# Nanobody design against a bacterial DUF2190 domain-containing protein

The nanobody covers a patch of β-strands and adjoining loops on a bacterial DUF2190 domain-containing protein. This surface is rich in small residues, threonine, asparagine and aspartate. All structures and binding effects here are predicted from modelled interfaces, not measured.

Target sequence: MAGSAMTFTEVTYGTIKKIKAAWVSDDATGAVSGTTANYYDGRLIGAVTVPDGSAAPTDNYDIAVNDSDGVDVALGALADRDTMNTEYRAEASMAGVANSKLTIAVTNAGNSKKGALYLYIR

Starting nanobody: QVQLVESGGGLVQAGGSLRLSCAASGRTDSLYQMGWFRQAQGKEREFVATIYLKNDNAYYTNSVKGRFTISRDDATNTVYLQMNSLKPEDTAIYYCAALGIVSPYYEFTADYINYWGQGTQVTVSS

Here is the predicted structure of the unmutated complex.
Amino acid sequence: MAGSAMTFTEVTYGTIKKIKAAWVSDDATGAVSGTTANYYDGRLIGAVTVPDGSAAPTDNYDIAVNDSDGVDVALGALADRDTMNTEYRAEASMAGVANSKLTIAVTNAGNSKKGALYLYIR
Amino acid sequence: QVQLVESGGGLVQAGGSLRLSCAASGRTDSLYQMGWFRQAQGKEREFVATIYLKNDNAYYTNSVKGRFTISRDDATNTVYLQMNSLKPEDTAIYYCAALGIVSPYYEFTADYINYWGQGTQVTVSS
């Protein structure tokens, strides 16, 4: 279980929190997870998935954004990501976040692969 | 609502081979991922191999890469672990494990596994 990492950065613009999760998948399991340091209240209004340009994940990799109750607040919208493209997923099928940290899980991504997830919470 | 039944364990000499089977029954359409863990005497249960059911992508712990192969038979909902070039340090109880599609959101770690088999003993003599 070596080489995996998830690093969070966050910037707030007015009422919108932009959270970046930069991830590196494990060299054995093809997966990686991490939990935010901060708690959030609001609504997930969008997400952007960005495969790395040189160490891109396997095609149809999956991302989940789990709240403290184990619910994917992206409601499955971030499954089956395209390794060749940055993809935007809009609010329509996303849930609220109430006093919760978020645990991001990237699975089936290939070994030692990279990417980023951007979350927008209002 | 998923049952996992392992078979194929036994005693084998170092350098030998075994094939473990794990038959899944019940709500198998709810499964996202299957795989194998093992637990040696006095040790924690450790990840061995996993397969994602949607595309058969397989992943292995480093100590078994090149020696073990996980595969599945979609028609029979059975996952196999072909273990070649066995070493005494492979001696353990091998457990089949599965994650459900409702929670495909976690790493394949013992704490998050939804369904476990009963375990099958593999003993590799020198």

Numbering is sequential along each chain, and all substitutions are in the binder.

## 1. Positions 57 and 107

N to G at position 57 and E to R at position 107 give a far poorer predicted binder. Originally, the binder's N57 (CDR2) hydrogen-bonds to target N108, and its E107 (CDR3) packs against target A31, V32 and S33, hydrogen-bonding to the serine. Glycine removes a polar side chain and arginine reverses a charge, but no reliable pose emerges to show which matters. The starting design stays.

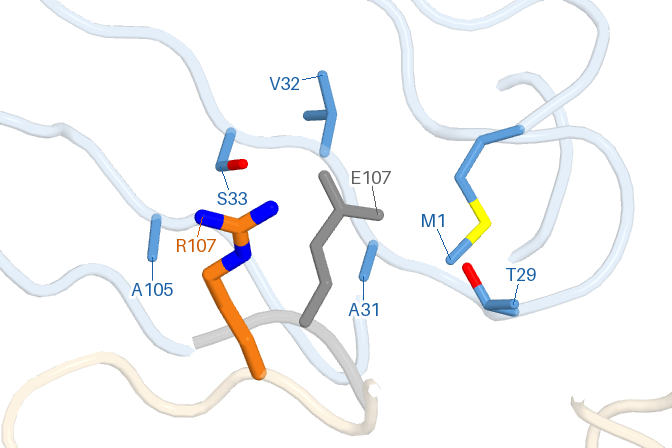
E to R at position 107 near target A31, V32 and S33, with the old side chain gray, the new one orange and target residues blue. In every panel, a dashed line is a polar contact in that particular model; the text goes by what most predictions agree on, which may be fewer bonds.

## 2. Positions 33 and 107

With Q to S at position 33 and E to P at position 107, predicted binding is improved. Binder position 33 (CDR1) makes no lasting contact either way. Proline gives up the hydrogen bonds to target S33 and packs against target A31, S33 and T107. Its compact ring may suit this shallow surface, though either substitution could be responsible. Both are kept.

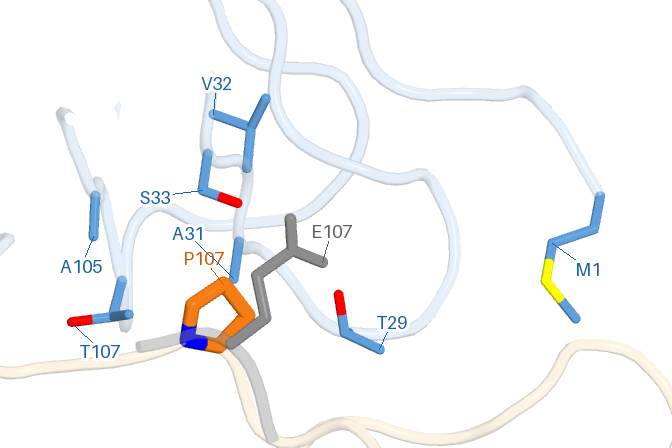
E to P at position 107 beside target A31, S33 and T107.

## 3. Positions 59 and 108

The candidate with Y to P at position 59 and F to Y at position 108 comes out far behind in the prediction. The binder's Y59 (CDR2) lies against target T29, G30, N108 and G110, hydrogen-bonding to N108 and the G110 backbone, while its F108 (CDR3) only grazes target T29. Proline has neither the aromatic face nor the hydroxyl, a plausible cause, although the pose is uncertain. Neither substitution is kept.

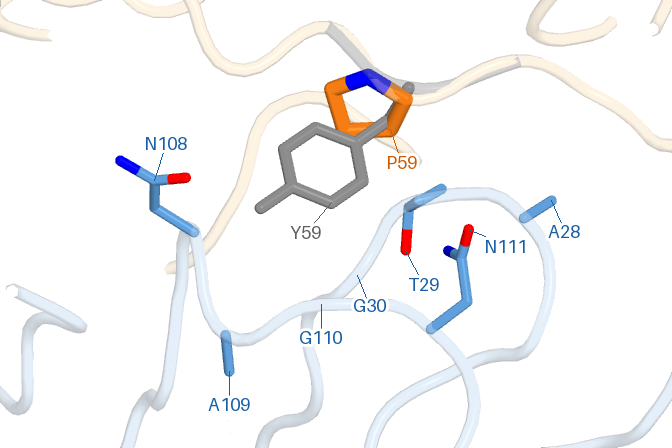
Y to P at position 59, overlaid on the earlier pose near target T29, G30, N108 and G110.

## 4. Positions 104 and 105

In CDR3, P to V at position 104 and Y to F at position 105 are predicted to weaken binding greatly. The binder's P104 rests on target N66 and G70 to D72, and its Y105 on target A64 and A79. Losing proline's rigidity or tyrosine's hydroxyl might unsettle the loop, but there is no dependable pose to check. Both are dropped.

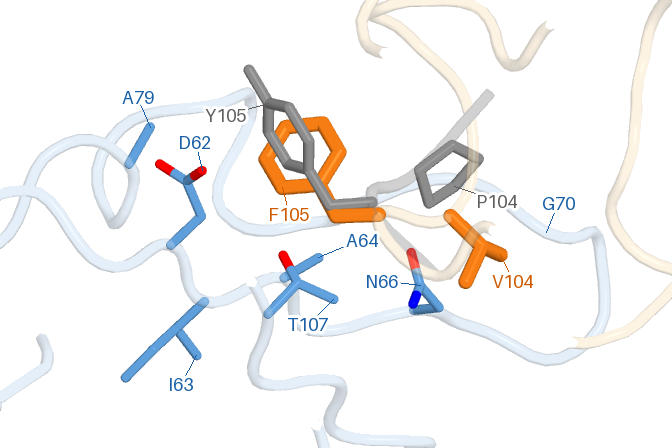
P to V at position 104 and Y to F at position 105 near target A64, N66, G70 and A79.

## 5. Positions 101 and 102

I to G at position 101, with V to T at position 102, yields a better predicted binder. Neither CDR3 position holds a target contact before or after. Nearby, binder S103 gains a hydrogen bond to the target's G70 backbone and binder P107 reaches target V32, while binder P104 and Y105 lose some packing. The benefit may come indirectly, through loop shape. This becomes the best design so far.

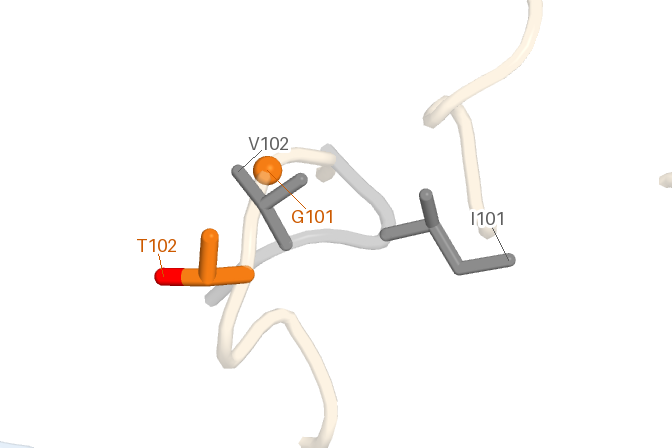
I to G at position 101 and V to T at position 102, with no target residue close enough to draw.

## 6. Positions 108 and 112

Predicted binding is sharply reduced by F to L at position 108 and Y to F at position 112, both in CDR3. Leucine packs against target T29, which phenylalanine only brushed, while position 112 loses its faint contact with target S33 and T103. Elsewhere, the hydrogen bond to target G70 and packing on target A28 and N66 disappear, suggesting that the original residues help position their neighbours. Both substitutions are discarded.

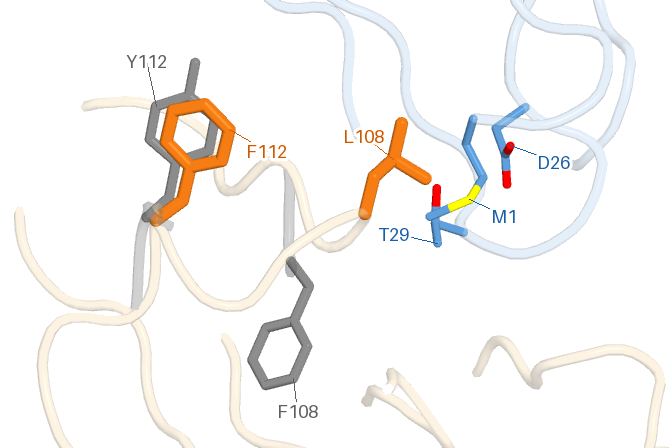
F to L at position 108 and Y to F at position 112 near target M1, D26 and T29, with the old binder overlaid on the new pose.

## 7. Positions 101 and 107

G to I at position 101 and P to E at position 107 restore starting residues, and the candidate underperforms badly in silico. Position 101 still makes no steady contact. Glutamate regains a hydrogen bond to the target's S33 backbone, but binder residues 103 to 106 trade partners, releasing target G70 and A64. Glycine, proline or both probably support a more favorable loop shape, and they stay.

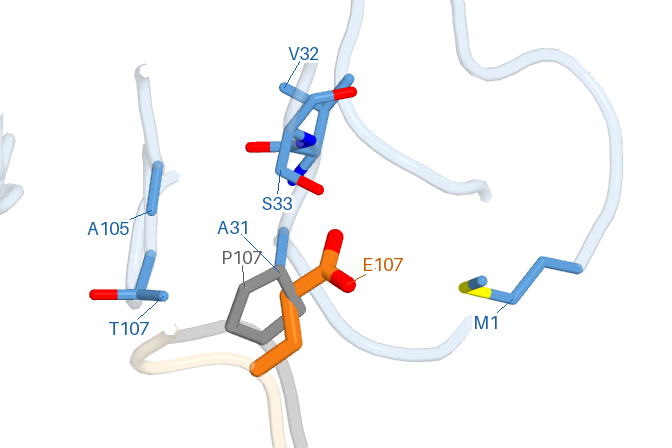
P to E at position 107 beside target A31, V32 and S33.

## 8. Positions 99 and 106

The candidate carrying L to I at position 99 and Y to V at position 106 outperforms the best design so far in silico. Position 99 has no steady contact, and valine only skims target N66, A105 and T107, whereas tyrosine packed on N66. Neighbouring binder residues gain packing on target A79 and T107 but lose contacts with A64, V32 and G70. These exchanges do not clearly explain the gain, though β-branched side chains might steady CDR3. Both substitutions carry forward.

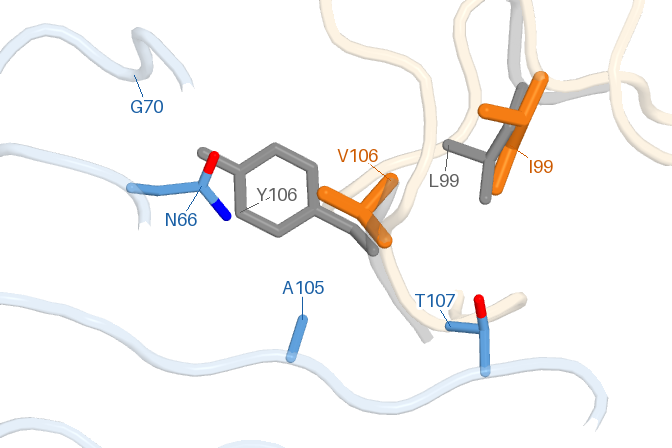
L to I at position 99 and Y to V at position 106, with target N66, A105 and T107.

## 9. Positions 103 and 107

S to P at position 103 and P to K at position 107 leave the design far behind in the prediction. The binder's S103 lightly touches target G70 to D72, and its P107 sits on target A31, S33 and T107. Moving the proline could distort CDR3, and lysine may fit that uncharged patch poorly, but the pose is unresolved. Neither is adopted.

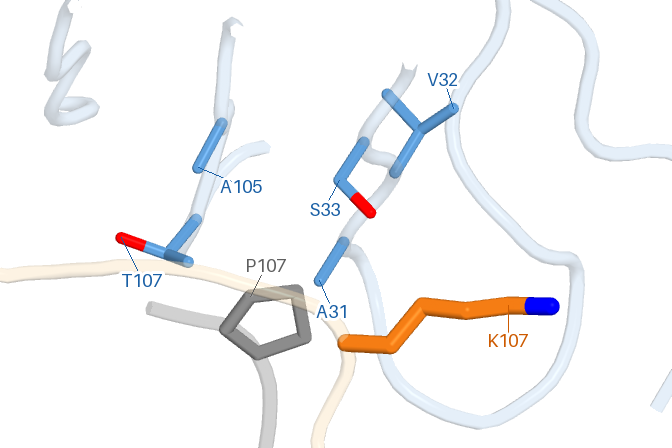
P to K at position 107, overlaid on the earlier pose near target A31, S33 and T107.

## 10. Positions 32 and 52

Y to I at position 32 and Y to K at position 52 make a much poorer predicted binder. The binder's Y32 (CDR1) packs against and hydrogen-bonds to target D62 and T107, while its Y52 (CDR2) lies on target T107 and N108. No convincing pose forms, perhaps because neither replacement offers a flat ring to cover these residues. Both tyrosines remain.

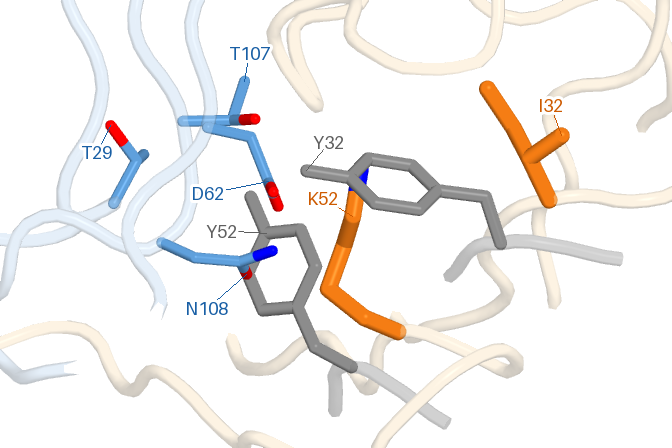
Y to I at position 32 and Y to K at position 52 near target D62, T107 and N108.

## 11. Positions 32 and 59

With Y to N at position 32 and Y to F at position 59, predicted binding is greatly reduced. Asparagine, apparently too short, loses steady contact with target D62 and T107. Phenylalanine preserves tyrosine's packing but cannot hydrogen-bond to target N108 or G110. Packing at 59 may therefore be insufficient, although the loss at 32 could also explain the result. Neither substitution is retained.

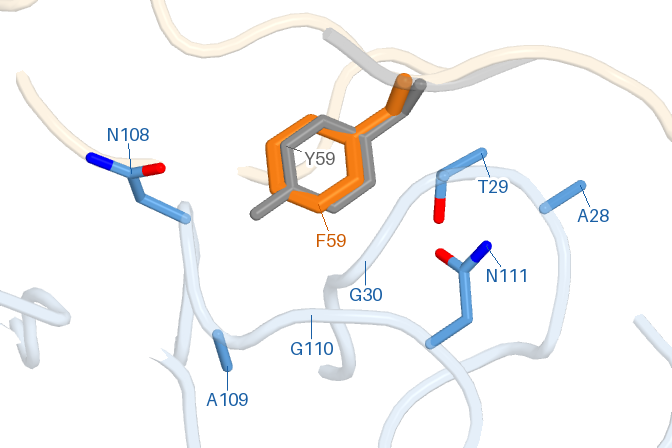
Y to F at position 59 against target T29, G30, N108 and G110.

## 12. Positions 103 and 107

S to N at position 103 and P to H at position 107 are predicted to weaken binding substantially. Asparagine adds hydrogen bonds to target N66 and the G70 backbone. Histidine hydrogen-bonds to target T29 and keeps A31, but leaves target S33 and T107. The added bonds do not explain the decline, which may reflect the loss of proline's fit or rigidity. The best design so far is unchanged.

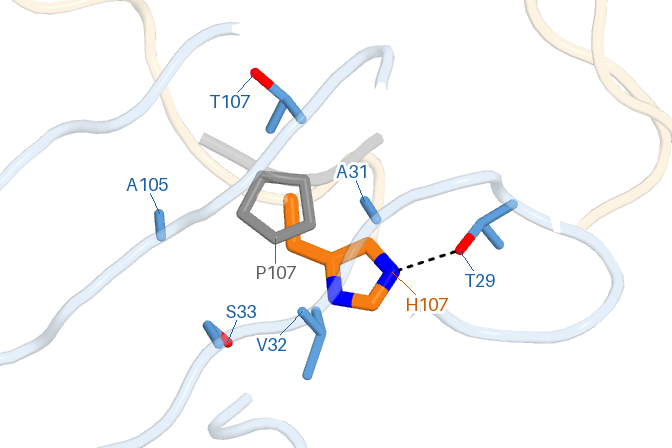
P to H at position 107 near target T29, A31, S33 and T107.

## 13. Positions 32 and 55

The candidate with Y to L at position 32 and N to F at position 55 underperforms by a wide margin in silico. Leucine cannot reproduce the tyrosine's hydrogen bonds to target D62 and T107, nor can phenylalanine replace the bond from binder N55 (CDR2) to target N108. Either loss could matter, and no trustworthy pose emerges. Both are set aside.

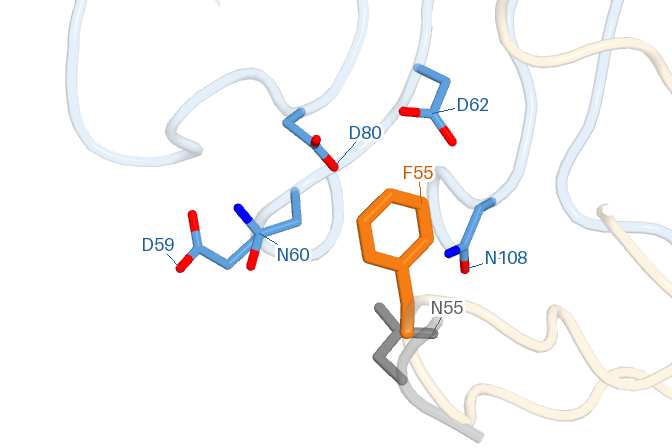
N to F at position 55, overlaid on the earlier pose near target N60, D62 and N108.

## 14. Positions 57 and 59

N to S at position 57 and Y to W at position 59 come out far behind in the prediction. Both original residues hydrogen-bond to target N108. Serine may fall short of it, while tryptophan is bulkier and lacks tyrosine's hydroxyl, though the model settles on no clear pose. Neither carries forward.

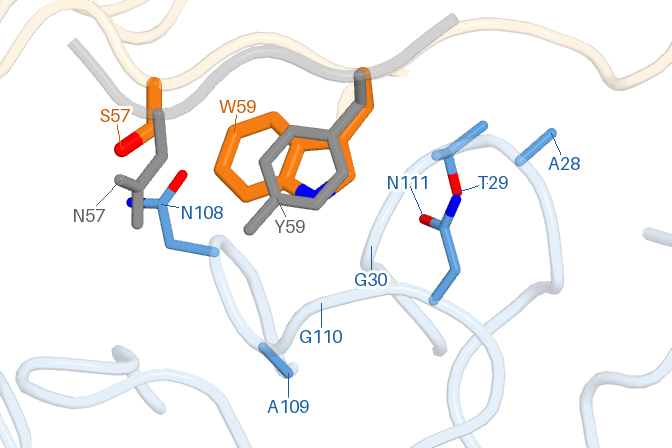
N to S at position 57 and Y to W at position 59 near target T29, N108 and G110.

## 15. Positions 57 and 105

N to H at position 57, with Y to N at position 105, gives a poorer predicted binder. Histidine keeps the hydrogen bond to target N108 and adds packing. Asparagine only grazes target D62 and A79, where tyrosine packed, making position 105 the likelier cause. Both substitutions are dropped.

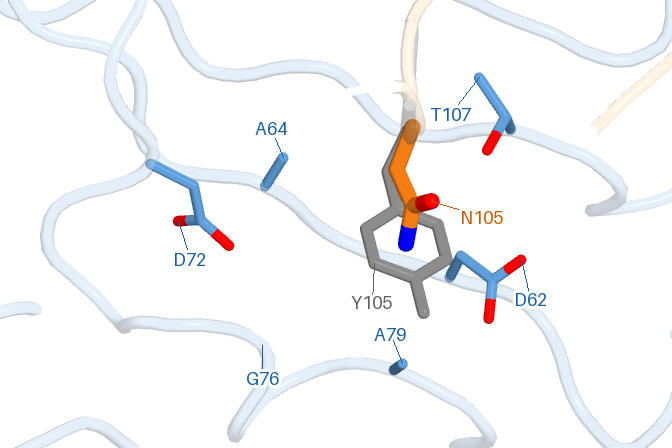
Y to N at position 105 near target D62, A64 and A79.

## The resulting design

Candidate 8 is the overall best, a far better predicted binder than the start, with a confidently modelled interface. It carries S33, I99, G101, T102, V106 and P107.

Final nanobody: QVQLVESGGGLVQAGGSLRLSCAASGRTDSLYSMGWFRQAQGKEREFVATIYLKNDNAYYTNSVKGRFTISRDDATNTVYLQMNSLKPEDTAIYYCAAIGGTSPYVPFTADYINYWGQGTQVTVSS

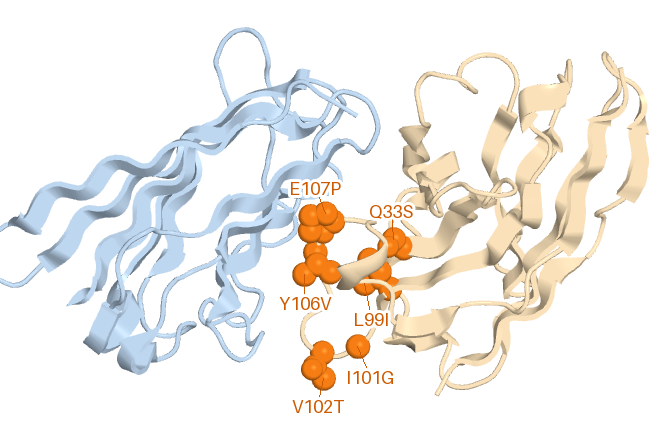
The final complex, with the target pale blue, the binder pale orange and side chains that differ from the start as orange spheres.

## What the target wants

The predictions favor tyrosines at binder positions 32, 52, 59 and 105. Their rings cover the target's small residues, and Y32 and Y59 also hydrogen-bond to target D62/T107 and N108/G110, respectively. Binder N55 and N57 supply further hydrogen bonds to target N108. Binder K54 forms salt bridges with target D62 and D80, and framework F47 and K65 meet the target's D27 to T29 loop, although these positions are untested.

In CDR3, the predictions favor compact residues: proline at 107 against target A31, S33 and T107, with G101, T102 and V106 nearby. They disfavor candidates that replace the anchoring tyrosines, put charged or bulky residues at 107, or alter P104, F108 or Y112. Extra hydrogen bonds do not guarantee better predicted binding. Because substitutions come in pairs, each single-position preference remains an inference.